Tuning a minibinder against a Laroyevirus HTH DNA binding domain protein

A proline near the start of a helix was the landmark of this site on the HTH DNA binding domain protein from Laroyevirus, offering its nonpolar ring to a 93-residue minibinder.

Target sequence: MNAIAIPSIIVTKGTPQAVKLYGIIARELHFGNPAPARKELAEAMGFSRTKSVDSYVKELEDLGHLNVRRVHGQGARSIYSLAGR

Starting binder: SDDENVSPAERAIEISIMPQLLDVLGVELEDPKEQRRMAKMIRKARRVKGEGVLILTPRKGGFTVKLIEIDPNGERSEKEIALKAKPKKKKHQ

Computed backbone of the complex, before any changes:
Amino acid sequence: MNAIAIPSIIVTKGTPQAVKLYGIIARELHFGNPAPARKELAEAMGFSRTKSVDSYVKELEDLGHLNVRRVHGQGARSIYSLAGR
Amino acid sequence: SDDENVSPAERAIEISIMPQLLDVLGVELEDPKEQRRMAKMIRKARRVKGEGVLILTPRKGGFTVKLIEIDPNGERSEKEIALKAKPKKKKHQ
């Protein structure tokens, strides 16, 4: 397993759950999965509802360290990338 | 120094962040001494004034935590510690 790099601003300004979600997404991206399903993220986070993921994704977007491209269509999944800024 | 002064609110946040990071790594820190060392690194990350990144690297028997900072003057510094940890087992509640 490779290293997980978390910008200090996420550690500083993020909620603890947002910190964990960032680590999970970064790990998925490192393993070549830019579009993890919301259910998979919820399971990794220990959430019973997938909607709980959405609020933490929004938090990470607002901090400027997560880009989310929302793809429309049947079975579409969000595409994540780590912002450099 | 500021590293020695921790408010109750700051400590509560550090205690909340540590288990989240350990979950991402899939490990446990059972030794309170190791827990305190990780909490101090989390505190340092939260007090970065410029830019910084906290890097968690798995290794045999545990993991390392490295904090890389670039201060407002552009000077780079880093601190790294090694922590003993064991893998989490699957949980049956």

The binder's first helix lay across that proline, target Pro16, and continued over Val19, Lys20 and Gly23. Its second helix met target Val11 and Thr12, while its first strand ran alongside the target's N-terminal segment, from Met1 to Ser8. At each step, a script made three changes to the running best. All the structures and outcomes here were predicted by a model, and none was checked in the lab.

1. Changing binder Asp23 to Gln, Val24 to Gln and Gly52 to Thr gave a design that scored far below the start. In the first helix, Asp23 had formed a salt bridge with target Lys20, and Val24 had rested against target Ile4, Lys20 and Gly23. On the strand, Gly52 had hydrogen-bonded to target Ser8. The variant could not be placed reliably, so lost charge pairing, a polar group in a snug spot and strand crowding were all possible causes.

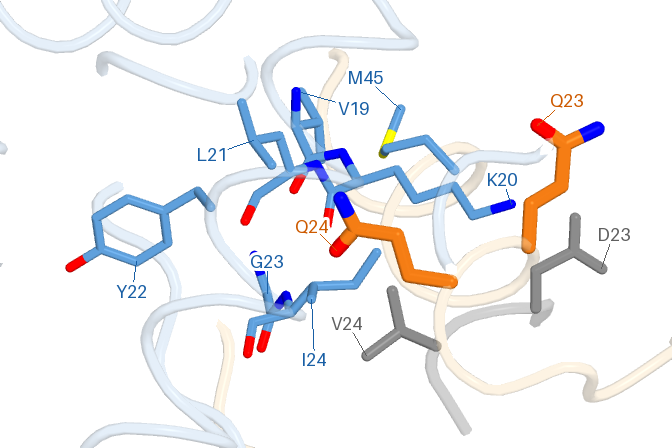
Binder Val24 to Gln and Asp23 to Gln, laid onto the earlier pose, with old side chains gray, new ones orange and target residues, including Val19, Lys20, Gly23 and Ile24, blue. These views use one predicted model apiece and draw its polar contacts as dashes; the text counts only contacts that most of the models share.

2. With Gln20 to Tyr, Asp23 to Trp and Val24 to Leu, the binder was predicted to bind much worse than the start. Gln20 had lain against target Pro16 and Lys20, and the other two had also touched that lysine. No dependable arrangement emerged. Enlarging three neighbours on one helix face may have held it off the target, and the salt bridge was no longer possible.

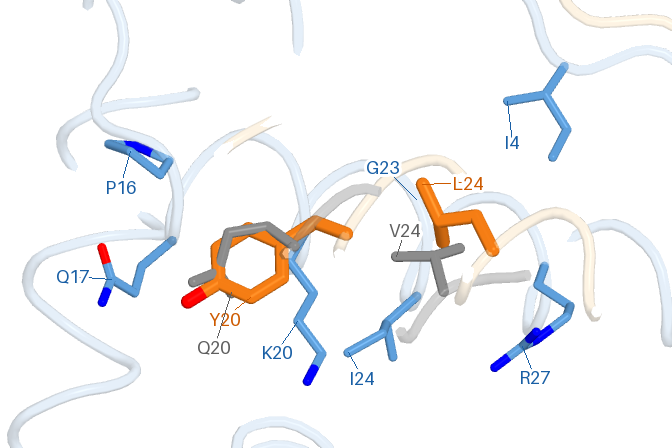
Binder Val24 to Leu and Gln20 to Tyr, near target Pro16, Lys20, Gly23 and Arg27.

3. Glu51 to Ser, Gly52 to Asn and Val53 to Ile, all in the first strand, underperformed the start heavily in silico. Glu51 had only grazed target Ser8, whereas Gly52 had bonded to it and Val53 had covered target Ala5, Ile6 and Pro7. Glycine allows close approaches that other residues resist, which might explain the drop, but the modelled complex was too uncertain to tell.

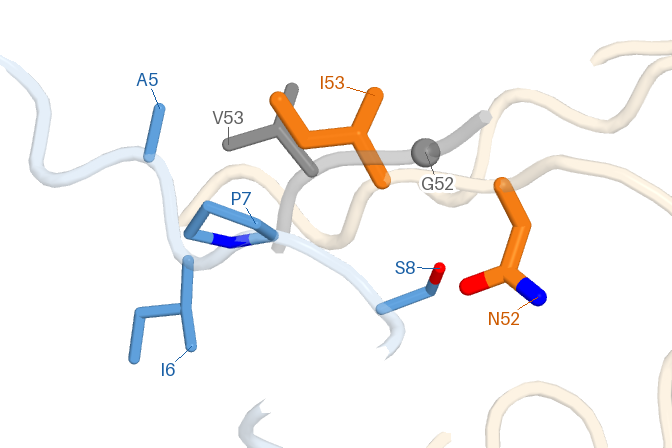
Binder Val53 to Ile and Gly52 to Asn, beside target Ala5, Ile6, Pro7 and Ser8.

4. Ser16 to Ala, Gln20 to Ala and Arg59 to Lys scored above the start, and this design became the running best. Ala16 still touched target Pro16, while Ala20 kept target Lys20 but gave up the proline, which binder Ile13 now reached. Loop position 59 had no lasting contact in either form. Alanine favors helices and may have steadied this one, although no single change could be credited.

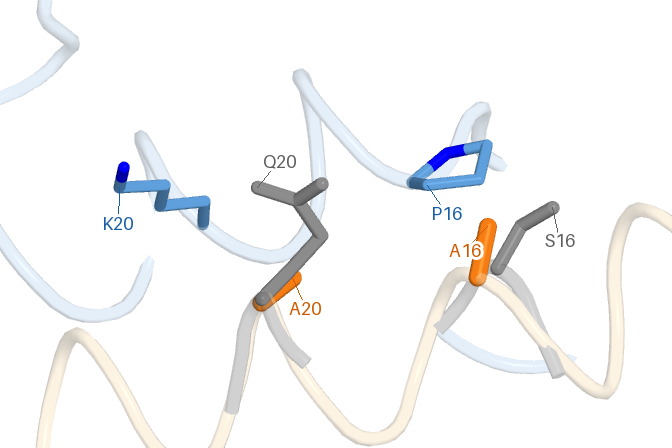
Binder Gln20 to Ala and Ser16 to Ala, with target Pro16 and Lys20.

5. On that new background, Ala16 to Val, Ala20 to Leu and Leu56 to Met lowered predicted binding. Val16 stayed on target Pro16, Leu20 spread over target Pro16, Gln17 and Lys20, and Met56 kept its backbone bond to target Ile4 while adding contact with Ile4 and Ile6. Binder Asp23 stopped resting against Lys20. With contacts mostly gained, the interface offered no clear explanation.

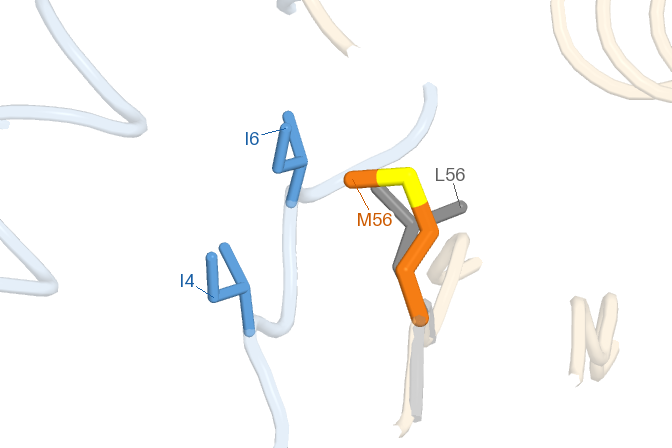
Binder Leu56 to Met, next to target Ile4 and Ile6.

6. The variant with Ile17 to Val, Val24 to Gln and Val48 to Tyr scored far below the running best. Ile17 had leaned on target Pro16, Val24 on target Lys20 and Gly23, and loop residue Val48 on target Ser8. No trustworthy placement was found. A glycine leaves a shallow hollow on a helix, and the one at Gly23 plausibly suited compact valine better than long, polar glutamine.

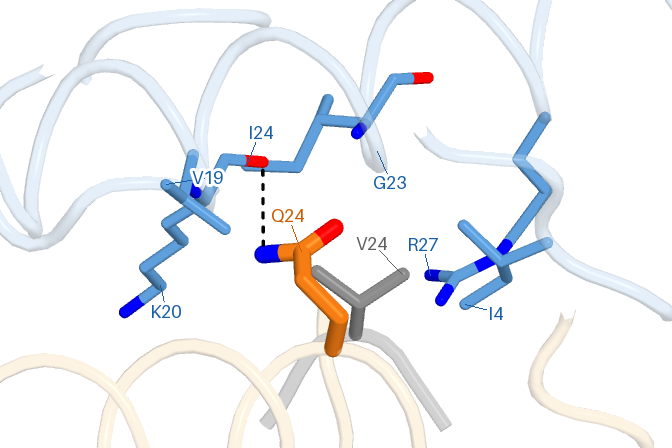
Binder Val24 to Gln, among target Ile4, Lys20, Gly23 and Arg27.

7. Ala16 back to Ser, Pro19 to Asn and Ala20 to His outperformed the running best in silico, and all three were carried forward. His20 touched both target Pro16 and Lys20, Ser16 stayed on Pro16, and position 19 remained out of steady contact. Binder Leu21 and Leu56 both gained contact with target Ile6. In exchange, Ile13 left Pro16, Asp23 kept only its salt bridge to Lys20, and Arg46 lost its side-chain bond to target Thr12. The histidine ring may have fitted well against the proline, or removing the binder's own proline may have relaxed its helix.

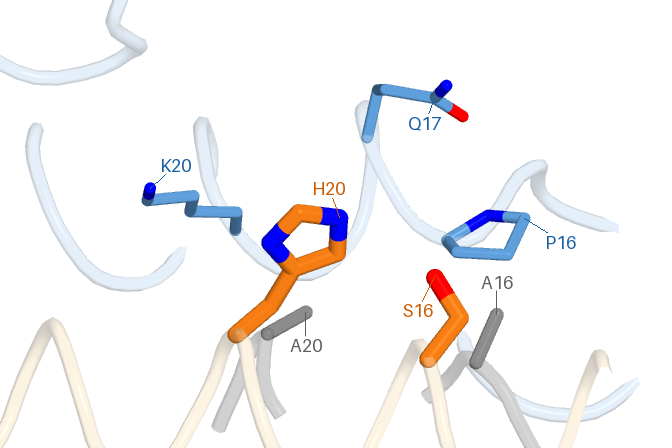
Binder Ala20 to His and Ala16 to Ser, facing target Pro16, Gln17 and Lys20.

8. After Leu54 to Gly, Ile55 to Thr and Leu56 to Asn, the design was predicted to bind far worse than the new running best. The leucines had made backbone hydrogen bonds to target Ile6 and Ile4, and Ile55 had covered target Ala5. All three positions disengaged and the binder shifted, bringing its Leu25 onto target Ala3 and Ile4. Although backbone bonds do not involve side chains, the hydrophobic side chains had probably held the strand in position to make them.

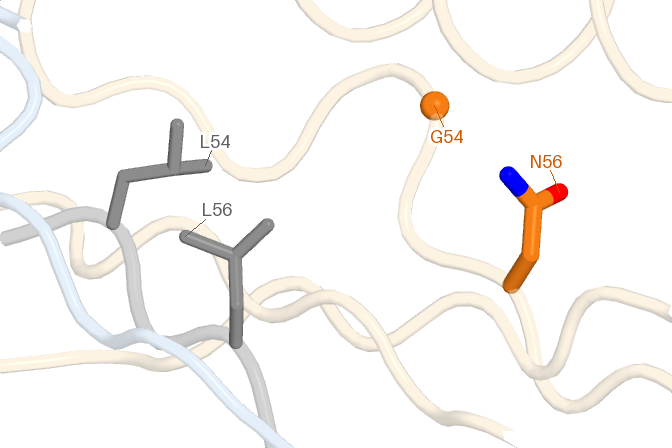
Binder Leu56 to Asn and Leu54 to Gly, with the old binder laid onto the new pose and no target residue near enough to draw.

9. Glu10 to Asp, His20 to Gln and Leu21 to Asn put the design far below the running best. Position 10 stayed clear of the target, and Gln20 touched the same residues as histidine had. Leu21 had nestled against target Ile6 and Val19, which Asn21 merely brushed. Binder Leu56 also lost Ile6, and Arg46 lost its hydrogen bond to target Val11. A polar amide in that hydrophobic cluster seemed the likeliest cause.

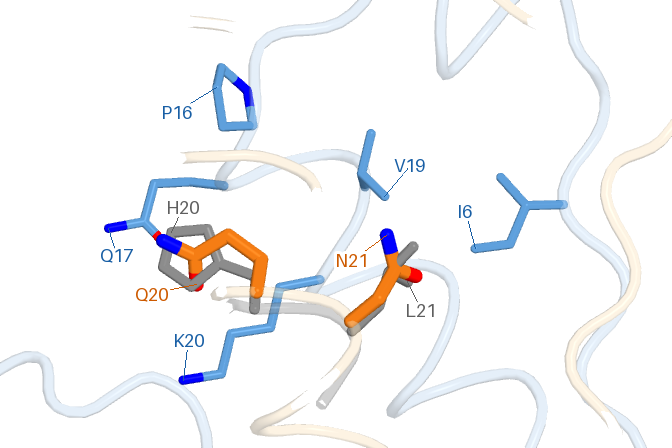
Binder His20 to Gln and Leu21 to Asn, with target Ile6, Pro16, Val19 and Lys20.

10. Combining Leu25 to Glu, Arg46 to Gln and Leu54 to Tyr sharply reduced predicted binding. Leu25 had skimmed target Met1 and Ile4. Arg46, in the second helix, had lain against target Val11 and bonded to its backbone, while Leu54 had paired with target Ile6. Without a reliable complex, there was no separating the effects of a charge near nonpolar residues, a shorter hydrogen-bond donor and a bulky ring.

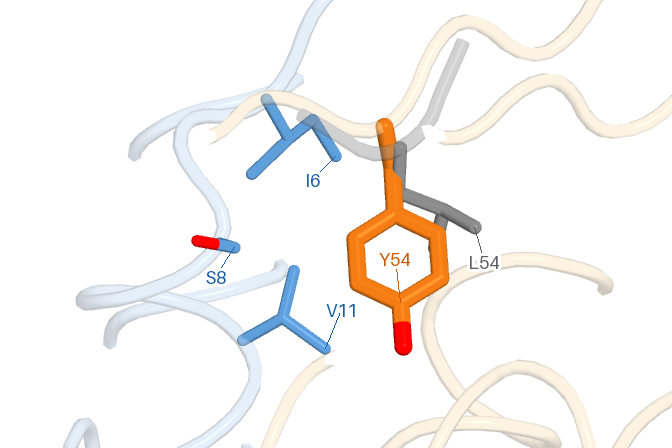
Binder Leu54 to Tyr, near target Ile6, Ser8 and Val11.

11. Ala45 to Tyr, Gly52 to Thr and Val53 to Met underperformed in silico by a wide margin. Ala45 had sat directly against target Val11, with Gly52 and Val53 following the target from Ser8 back to Ala5. The model settled on no convincing arrangement. Both alanine and glycine let chains approach closely, so their replacements may have lacked room.

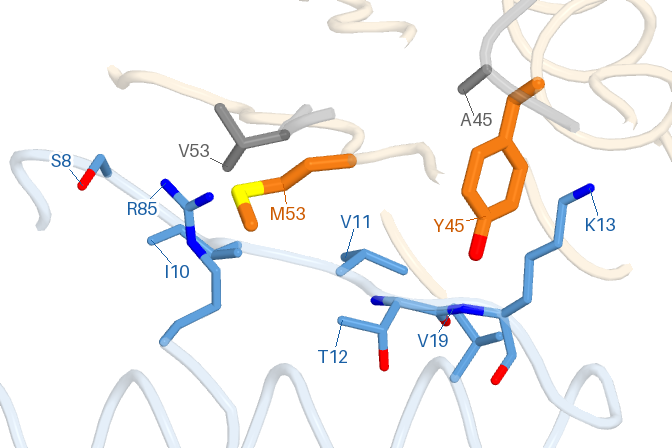
Binder Ala45 to Tyr and Val53 to Met, with target residues including Ser8, Val11, Thr12 and Val19.

12. A design carrying His20 to Asp, Arg46 to Leu and Leu56 to Arg scored far below the running best. Its position on the target was unresolved, leaving only chemical inference. Leucine could not reproduce the arginine's hydrogen bond to target Val11, aspartate offered no ring to target Pro16, and arginine put a charge where Leu56 had met target Ile6.

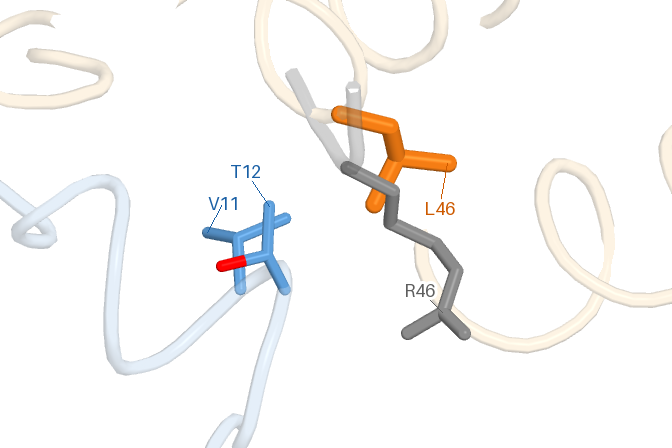
Binder Arg46 to Leu, beside target Val11 and Thr12.

13. With Ile13 to Ser, Leu54 to Ile and Thr57 to Val, the binder was predicted to bind much worse. Position 13 still just grazed target Pro16, Val57 stayed on target Ala3, and Ile54 kept its backbone bond while adding contact with target Ile6. The losses lay elsewhere: binder Val24 left target Lys20, Leu56 left Ile6, and Arg46 no longer bonded to target Val11. Even mild changes in shape may have disturbed the fit at a distance.

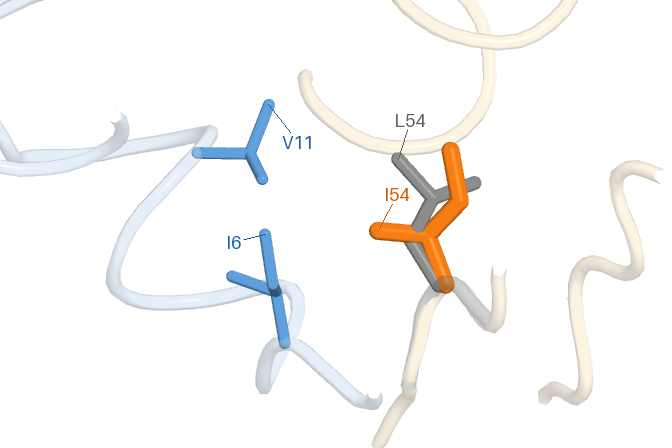
Binder Leu54 to Ile, with target Ile6 and Val11.

14. Glu51 to Ala, Val53 to Leu and Leu54 to Ala strongly underperformed the running best in silico. Position 51 lost its faint touch on target Ser8, Leu53 added target Pro7, and Ala54 preserved the backbone bond to target Ile6. Binder Leu56, however, no longer reached Ile6. Trimming Leu54 may have loosened the hydrophobic cluster even though the strands stayed paired.

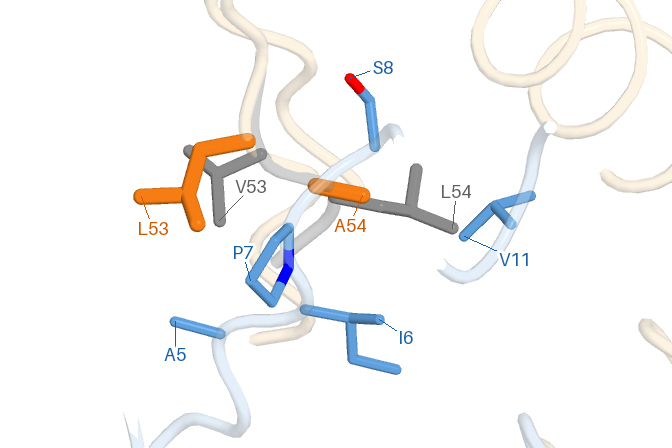
Binder Val53 to Leu and Leu54 to Ala, along target Ala5, Ile6, Pro7, Ser8 and Val11.

15. Asp23 to Ser, Ile42 to Asp and Gly52 to Thr scored far below the running best. Serine could not keep the salt bridge to target Lys20, and aspartate put a charge in the second helix where Ile42 had lightly touched target Val11. As in the earlier steps that replaced Gly52, no reliable complex emerged. That suggested little room beside target Ser8, though the glycine was never changed alone.

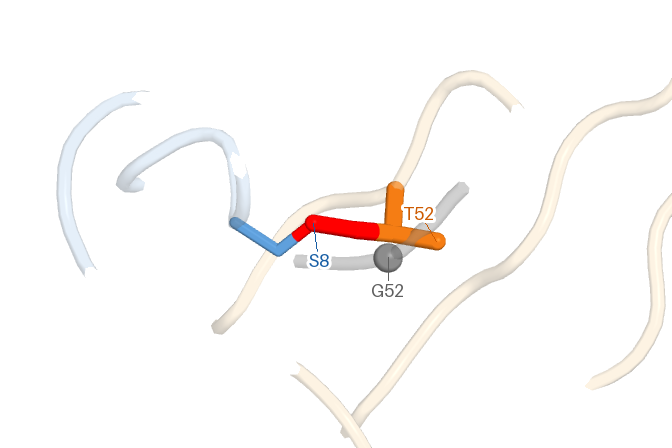
Binder Gly52 to Thr, next to target Ser8.

16. The design with His20 to Tyr, Ile55 to Val and Leu56 to Phe was predicted to bind worse. Tyr20 kept target Pro16 and Lys20 and added Gln17, and Val55 still covered target Ala5. Phe56 retained the backbone bond to target Ile4 but lost contact with Ile6, perhaps because a flat ring could not settle where leucine had.

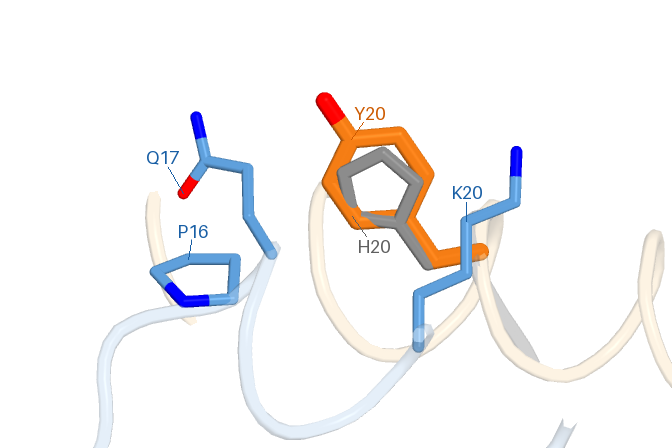
Binder His20 to Tyr, facing target Pro16, Gln17 and Lys20.

17. Arg46 to Pro, Glu51 to Arg and Thr57 to Ile underperformed severely in silico. Pro46 touched target Thr12 in place of the arginine's hold on Val11, Arg51 found no steady partner, and Ile57 hardly reached target Ala3. Binder Val48 and Leu56 also lost target Ser8 and Ile6, respectively. Proline cannot donate a hydrogen bond and may have distorted the second helix as well.

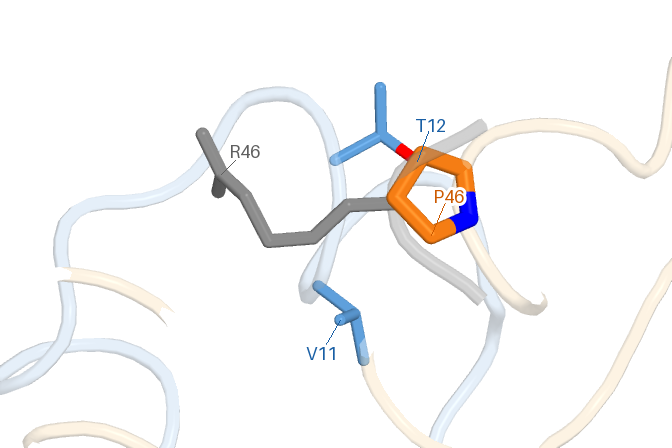
Binder Arg46 to Pro, beside target Val11 and Thr12.

The overall best was the design from step 7, which scored far above the start and had a confidently modelled interface. It differed from the start by Pro19 to Asn, Gln20 to His and Arg59 to Lys, and of these only His20 steadily touched the target.

Final binder: SDDENVSPAERAIEISIMNHLLDVLGVELEDPKEQRRMAKMIRKARRVKGEGVLILTPKKGGFTVKLIEIDPNGERSEKEIALKAKPKKKKHQ

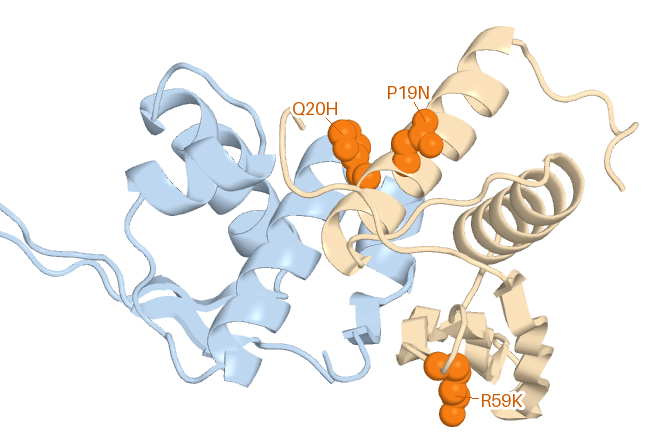
The whole final complex, with the target pale blue, the binder pale orange and the side chains that differ from the start as orange spheres.

For this target, the predictions favored a binder strand paired with the N-terminal segment through the backbones of Gly52, Leu54 and Leu56. Glycine was preferred at 52 and leucine at 54 and 56, with Val53, Ile55 and Thr57 covering target Ile6, Ala5 and Ala3. Binder Leu21 and Leu56 closed around target Ile6, and that Leu56 contact was missing from every later variant that could be placed.

On the binder's first helix, the favored set was histidine at 20 across target Pro16 and Lys20, aliphatic residues at 17 and 21 against target Val19, an acid at 23 for Lys20, and a compact valine at 24 over target Gly23. On the second, it was a small Ala45 and a long, hydrogen-bonding Arg46 at target Val11. The predictions disfavored combinations that put polar residues at 21, 24 or 56, added bulk at 24, 45 or 52, or replaced Leu54 or Arg46, and extra contacts alone did not ensure a gain. Because the changes came in threes, each single-position preference remained an inference.